Client: This site on a Pseudomonadota protein acetyllysine N-acetyltransferase combines hydrophobic strands, backbone groups needing hydrogen bonds, and charges of both signs. How can a 66-residue minibinder satisfy all three?

Target: MRAGLADVQPNAAHRALAHMEECAATGTWDGEILIVTQNIDDLHERAGSRNVVHMHGELMRVRCTSCGATPAWHGDCLPQTPCPHCHRPTLRPDVVWFGEIPYHMARIEAALQACDLFVAIGTSGVVYPAAGFVQLARTHADTMEFNMERSAGTDLFDQTVLGPATKTVPRWVREITGS

Starting binder: RRRRRYRFRFRRRRRRYRIIDDDGNEIEVSEYIDEDGDEIVIYDRNPDDDDANPKPRRILVLFDAQ

A model of the two together, with the target as the first chain:
Amino acid sequence: MRAGLADVQPNAAHRALAHMEECAATGTWDGEILIVTQNIDDLHERAGSRNVVHMHGELMRVRCTSCGATPAWHGDCLPQTPCPHCHRPTLRPDVVWFGEIPYHMARIEAALQACDLFVAIGTSGVVYPAAGFVQLARTHADTMEFNMERSAGTDLFDQTVLGPATKTVPRWVREITGS
Amino acid sequence: RRRRRYRFRFRRRRRRYRIIDDDGNEIEVSEYIDEDGDEIVIYDRNPDDDDANPKPRRILVLFDAQ
């Protein structure tokens, strides 16, 4: 899995979201953006995003089950590789497996409470986590969905934009940022 | 009591019309042609809400891979 990541490149939607964050940092847009993703790849970061929460962990990290260190890790993690912190051979990929608790849920919940716009891109509003997130956000924030087609979950959003995300998301970002 | 409301929209609309969803609610459908000729469709579930349209300041994005 790690070896194949180098062949995948960020798309125009990844790049647009990174550009939105850049505009916030330079003052072009008076706001802030947080990206939450179930994906364990680093495509958002490779596009230039820094404010990214990986709720299922990161393929480019390992976790030592003895000391809890989570160093960045490039390449394969062979059996018996010593932890760079405690030296025990207890490294595993720092990803959430089926049945485990997602990472960073307190931060995600705080961000949902604080946002004035929740946006779901490429996910269905009837399945976890989008269903829970939109239900929480819609009590106090606007909600918007980007998808290729309507789904049963579309009714939960104030607005739904249909079309390929690589076309619709960059257009949305240009409107928000004025760029 | 009206909610704060942001609406994303394109400048030049090809068509705009209303449909009724399965629960009987009116939904506004707007169809656009982008600069590459691709069709974009926007559904708005609150078409009669206030037109203030303030830009959002704190955006949370949930992103899944395509």

Consultant: It begins by slotting a strand, residues 58 to 63, between two target strands, while residues 40 to 43 run along another. All structures and binding effects here are computed estimates, untested by experiment. Mutated positions belong to the binder, and their contact partners to the target.

Client: Is the Arg58Ile + Gln66Ala variant predicted to bind more tightly than the starting design?

Consultant: No, just as tightly. Ile58 gives up the salt bridge to Glu32 but retains the packing and backbone hydrogen bonds, which may matter more. Position 66 only grazes Asn11 either way. The starting design remains the current lead.

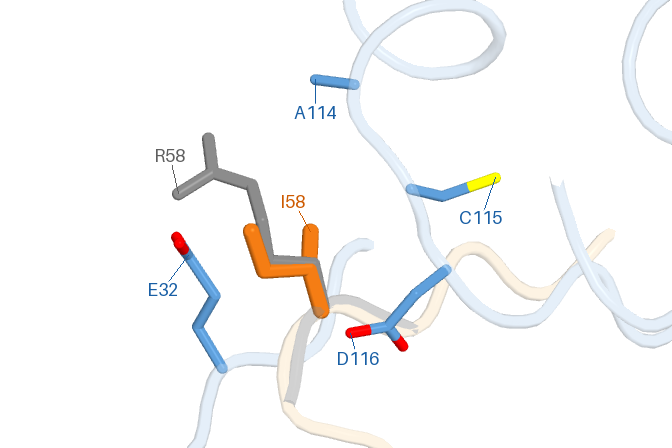
Arg58Ile near Glu32 and Cys115, with the old side chain gray, the new one orange and target residues blue. Dashes in these pictures mark polar contacts in a single prediction; the description keeps to bonds found in a majority of the models.

Client: In the model, does Asp36Glu + Ile40Val + Ile42Leu tighten or loosen the complex?

Consultant: Neither. Glu36 still pairs with Lys167, Val40 still rests on Thr168, and Leu42 trades Val161 for Gln159. Binder Glu35 loses its salt bridge to target Arg171, as in the previous design, without evident cost.

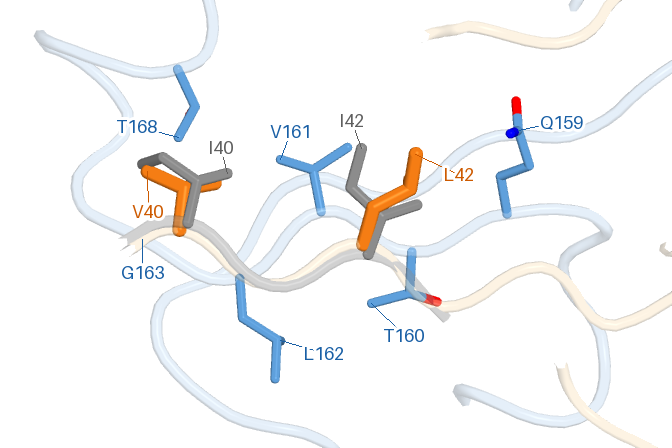
Ile40Val and Ile42Leu near Gln159, Val161 and Thr168.

Client: Does Leu60Glu + Gln66Phe improve predicted recognition?

Consultant: No, recognition is about the same. Glu60 brings an acid among hydrophobic residues, normally costly, but keeps its strand pairing and hydrogen-bonds to the Leu112 backbone. Phe66 gains contact with Ala13 and Ala165, possibly compensating.

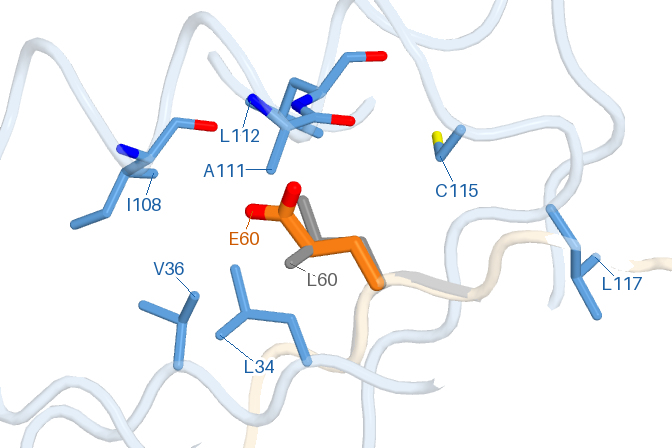
Leu60Glu near Val36, Ala111 and Leu112.

Client: Should Arg3Glu + Glu35Ile bind more tightly than the current lead?

Consultant: No, far less tightly in the prediction. Glu3 loses arginine's faint contact with Asp142, and Ile35 cannot pair with Arg171. The binder shifts, pulling its Tyr6 off target Leu117 and Trp172. Earlier designs tolerate losing that salt bridge, so it seems an incomplete explanation.

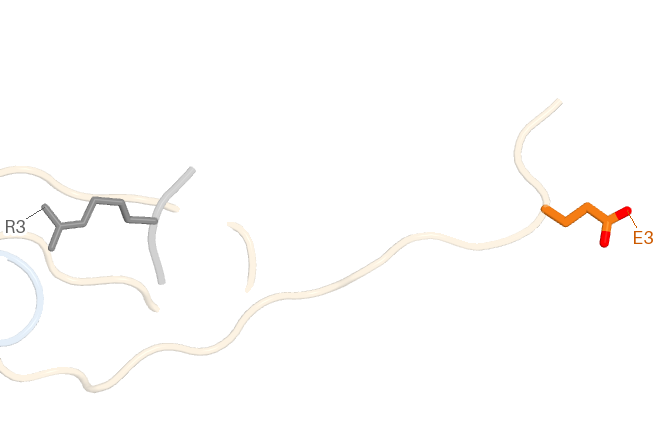
Arg3Glu, with the old binder laid onto the new pose.

Client: Does Pro56Met + Val61Leu tighten or loosen the modeled complex?

Consultant: Neither. Met56 adds contact with Asp116, and the larger Leu61 reaches Val119 and Trp172. Meanwhile binder Ile59 leaves target Met20 and binder Tyr6 leaves target Leu117, so gains and losses may cancel.

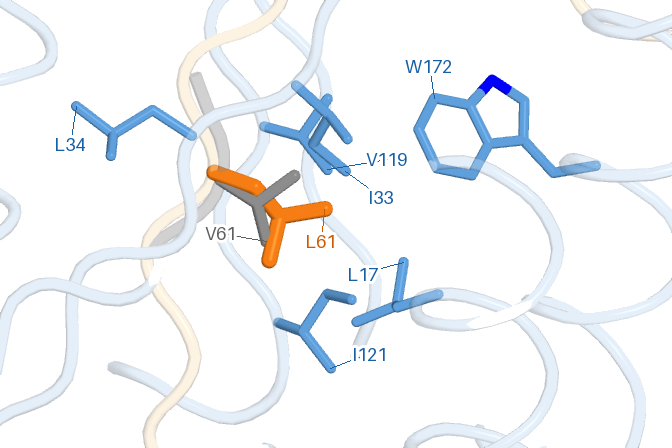
Val61Leu among Leu17, Ile33, Val119, Ile121 and Trp172.

Client: Is recognition expected to improve with Arg45Pro + Lys55Ile + Val61Ala?

Consultant: No, it worsens. Pro45, lacking both charge and an amide hydrogen, loses the Asp155 salt bridge and backbone pairing with Asp158. Ile55 cannot hydrogen-bond to the backbone of Glu175 and Ile176. Ala61 no longer reaches Leu17, Ile33 or Ile121. Any of these could contribute.

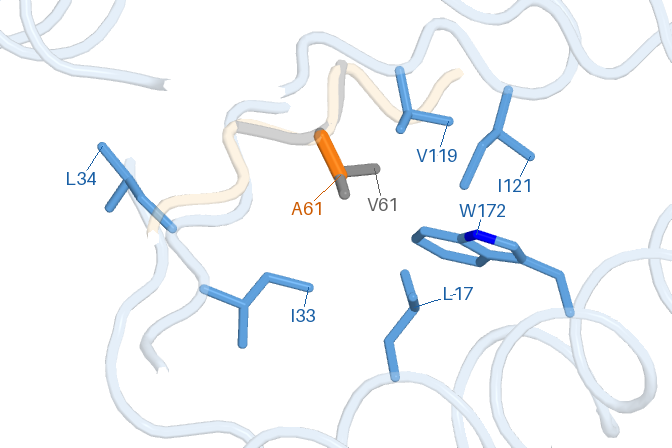
Val61Ala near Leu17, Ile33 and Ile121.

Client: Is Ile40Leu + Ile42Pro predicted to bind more tightly?

Consultant: No, less tightly. The isoleucines' contacts with Thr168 and Val161 vanish, and the binder repositions. Proline suits strands poorly and may disturb this one, though Leu40 could share the responsibility.

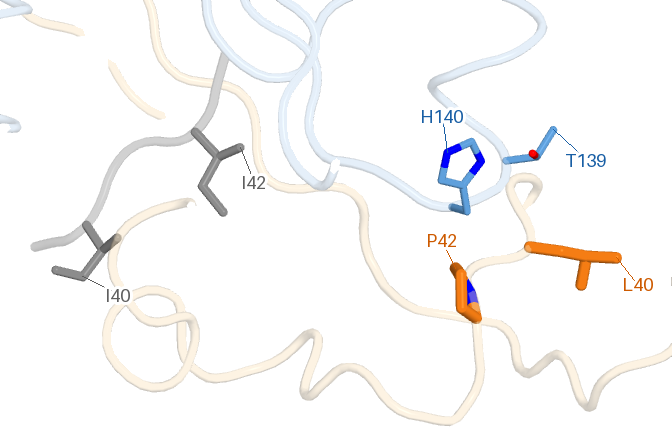
Ile40Leu and Ile42Pro near Thr139 and His140, with the old binder laid onto the new pose.

Client: In the model, does Ile40Pro + Val61Leu + Gln66Pro tighten or loosen the complex?

Consultant: It loosens it. Pro40 loses Thr168 and the pose moves. Leu61 packs as it does in the earlier, neutral design, and position 66 still just brushes Asn11, so proline in the strand is the likeliest cause.

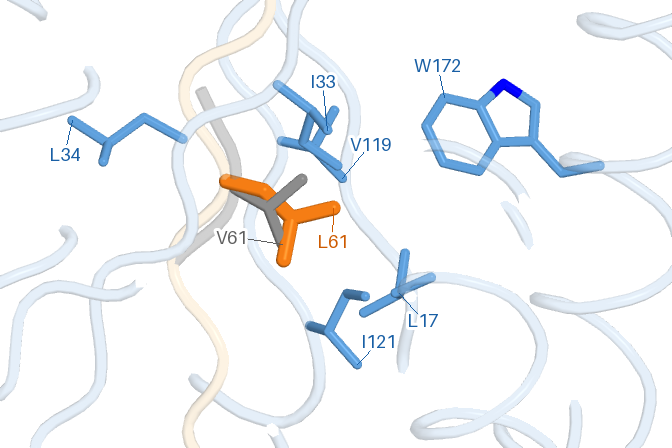
Val61Leu beside Leu17, Val119 and Trp172.

Client: Does Asp34Tyr + Ile42Leu confer better predicted recognition?

Consultant: No, it is much worse. Asp34 lies near Lys167 and Arg171, whereas Tyr34 ends up grazing Asp158 in a shifted pose, and Leu42 loses steady contact. Since Leu42 is tolerated in another combination, I suspect the loss of an acid facing that basic patch.

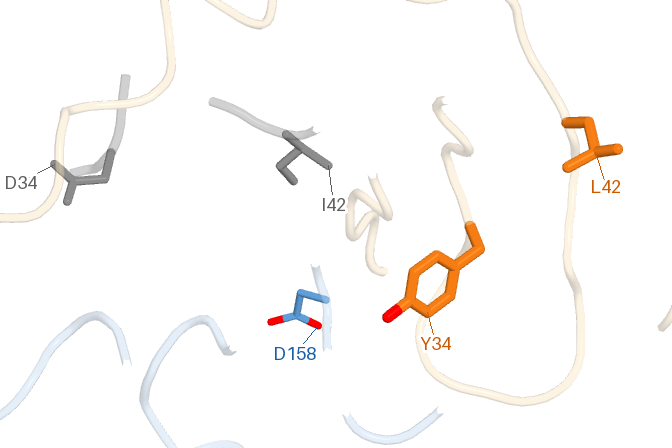
Asp34Tyr and Ile42Leu, with Asp158 drawn and the old binder laid onto the new pose.

Client: Is Tyr43Glu + Leu60Val expected to bind more tightly than the current lead?

Consultant: Yes, more tightly. Tyr43 lies against Arg150 and Leu162; Glu43 gives up Leu162 but forms a salt bridge with Arg150. Val60, a good strand former, loses Leu34 while keeping Ala111, Leu112, Cys115 and Phe118. Binder Arg5 also gains salt bridges to target Asp142 and Asp158. Better charge pairing plausibly helps, but neither mutation is isolated. Both carry forward in the current lead.

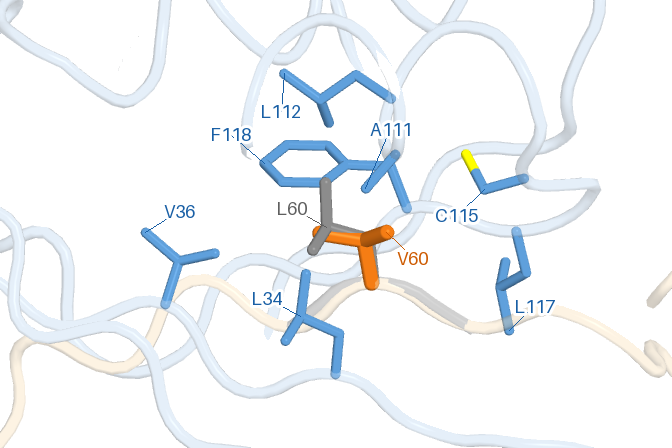
Leu60Val among Leu34, Ala111, Leu112, Cys115 and Phe118.

Client: Does Tyr6Phe + Val41Ile tighten or loosen the computed complex?

Consultant: Neither. Phe6 loses the hydrogen bond to Trp172 and contact with Leu117, but holds Ile176 and its backbone bond to Asp142. Ile41 pairs with and leans on Leu162 as valine does. The tyrosine hydroxyl appears dispensable here.

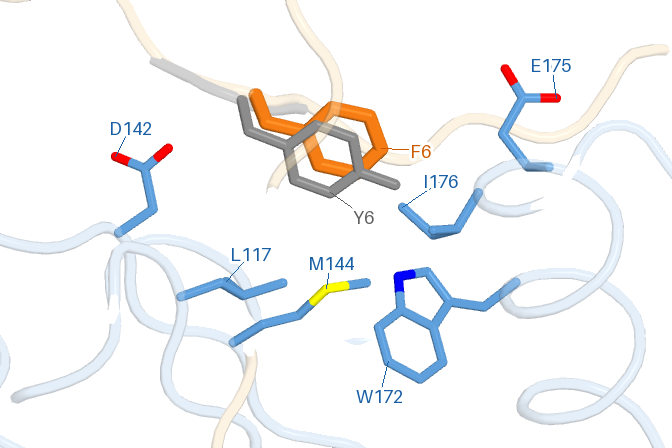
Tyr6Phe near Leu117, Asp142, Trp172 and Ile176.

Client: Does Arg2Thr + Phe10Met + Val41Ile improve predicted recognition?

Consultant: Yes, it improves, though the contacts do not show why. Position 2 has no steady partner before or after, Met10 replaces phenylalanine against Arg171, and Ile41 stays on Leu162. Val41Ile brings no gain alongside Tyr6Phe, so it cannot be credited alone. All three join the current lead.

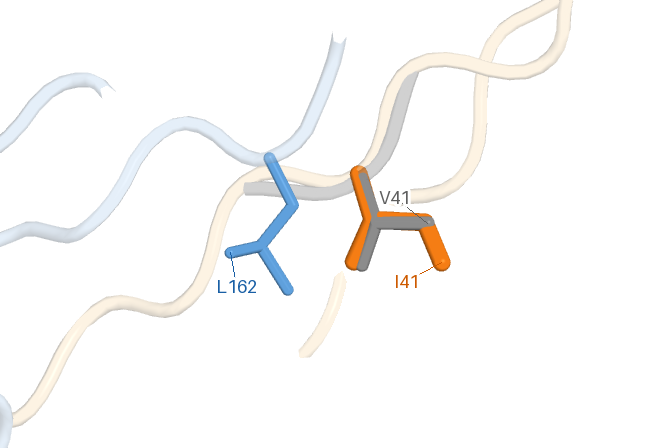
Val41Ile beside Leu162.

Client: Is Arg7Lys + Glu35Leu + Gln66Lys predicted to bind more tightly than that?

Consultant: No, far less tightly. Lys7 loses a slight contact with Gln159, Leu35 loses the Arg171 salt bridge, and Lys66 keeps the backbone bond to Asn11. The pose shifts, breaking binder Arg5's salt bridges. Both designs with a hydrophobic residue at 35 fare badly, implicating that position without isolating it.

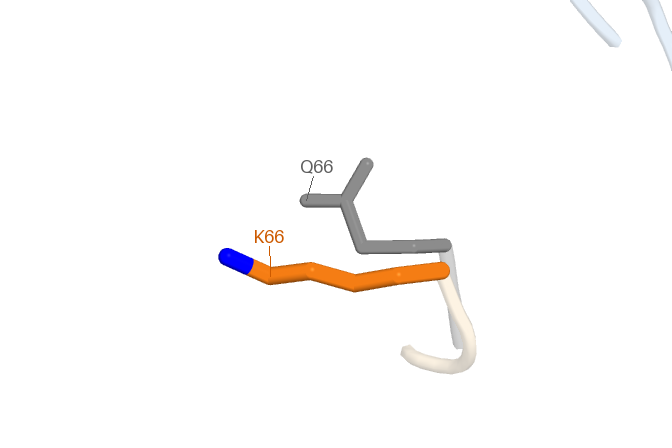
Gln66Lys, with no target residue close enough to draw.

Client: In the model, does Asp23Phe + Arg58His tighten or loosen the complex?

Consultant: Neither. Phe23 merely skims Asp155, where aspartate has no steady contact. His58 replaces the Glu32 salt bridge with a hydrogen bond and preserves the backbone pairing, again suggesting that charge is optional there.

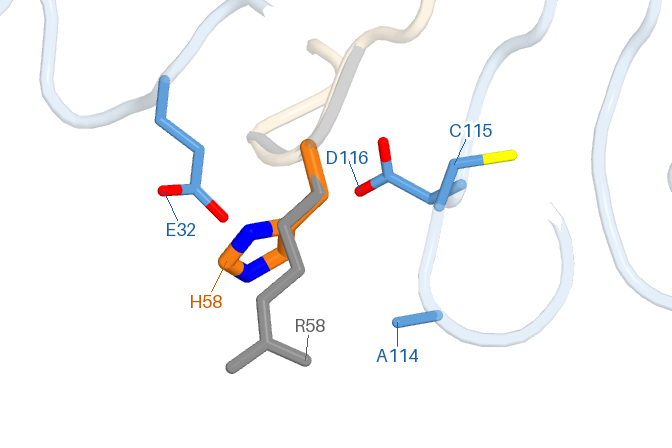
Arg58His near Glu32, Cys115 and Asp116.

Client: Is recognition expected to improve with Arg57Lys + Arg58His?

Consultant: No, it is essentially unaffected. Lys57 loses arginine's hydrogen bond to the Asp30 backbone but keeps the salt bridge, so either base seems adequate. His58 again hydrogen-bonds to Glu32.

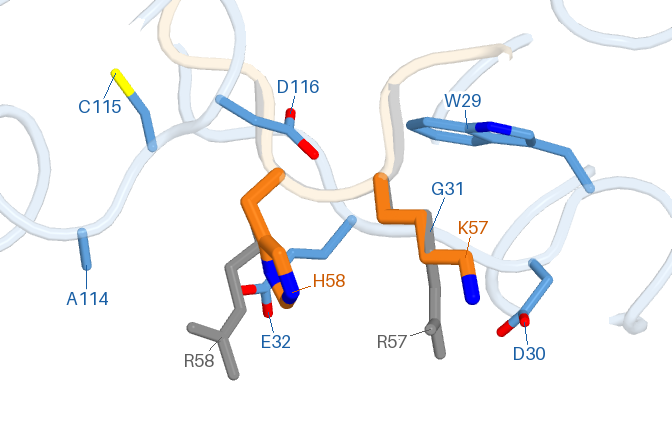
Arg57Lys and Arg58His near Asp30, Glu32 and Asp116.

Client: Should Val60Thr + Phe63Tyr bind more tightly than the current lead?

Consultant: No, about as tightly in the model. Thr60 loses Ala111 and Leu112, and Tyr63 loses Ala13 while staying against His14, Leu17, His44 and Ile121. Similar shapes and intact backbone pairing probably accommodate the added hydroxyls.

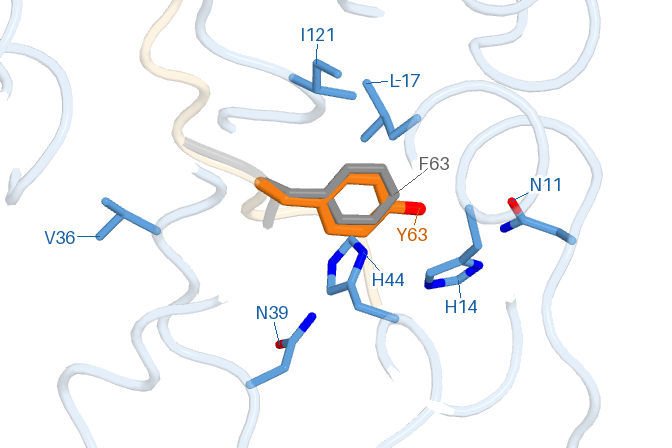
Phe63Tyr among His14, Leu17, His44 and Ile121.

Client: Which design is best overall?

Consultant: The one carrying Arg2Thr + Phe10Met + Val41Ile + Tyr43Glu + Leu60Val. It is predicted to bind far better than the start, with a confidently modeled interface.

Final binder: RTRRRYRFRMRRRRRRYRIIDDDGNEIEVSEYIDEDGDEIIIEDRNPDDDDANPKPRRIVVLFDAQ

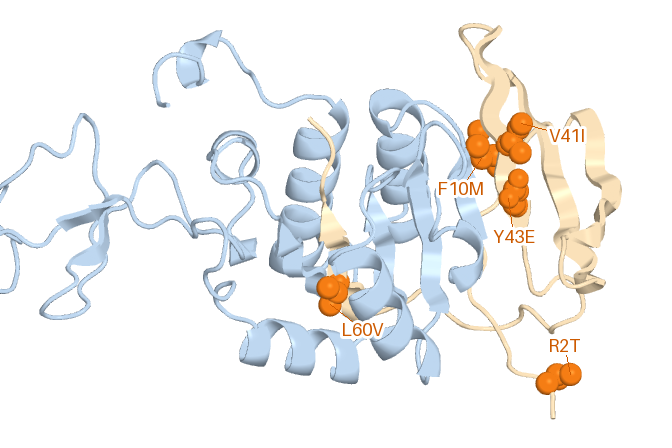
The final complex, target pale blue and binder pale orange, with side chains that differ from the start as orange spheres.

Client: So what does this target want?

Consultant: The predictions favor two backbone-paired binder strands. In the inserted one, hydrophobic Ile59, Val61, Leu62 and Phe63 pack into the target, although 59 and 62 are never varied. Position 61 accepts leucine and 63 tyrosine, while 58 and 60 tolerate varied chemistry. The other strand favors branched aliphatic residues at 40 to 42, along target Thr168, Leu162 and Val161. Binder aromatics at 6 and 8 cover the patch around target Trp172 and Ile176.

Around these, the predictions favor complementary charge: binder acids at 34 to 36 and 38 facing target Lys167 and Arg171, an acid at 43 for Arg150, and bases at 45 and 57 for Asp155 and Asp30. They disfavor hydrophobic replacements at 34 or 35, proline at 40, 42 or 45, and alanine at 61, though each warning comes from mutations made in combination.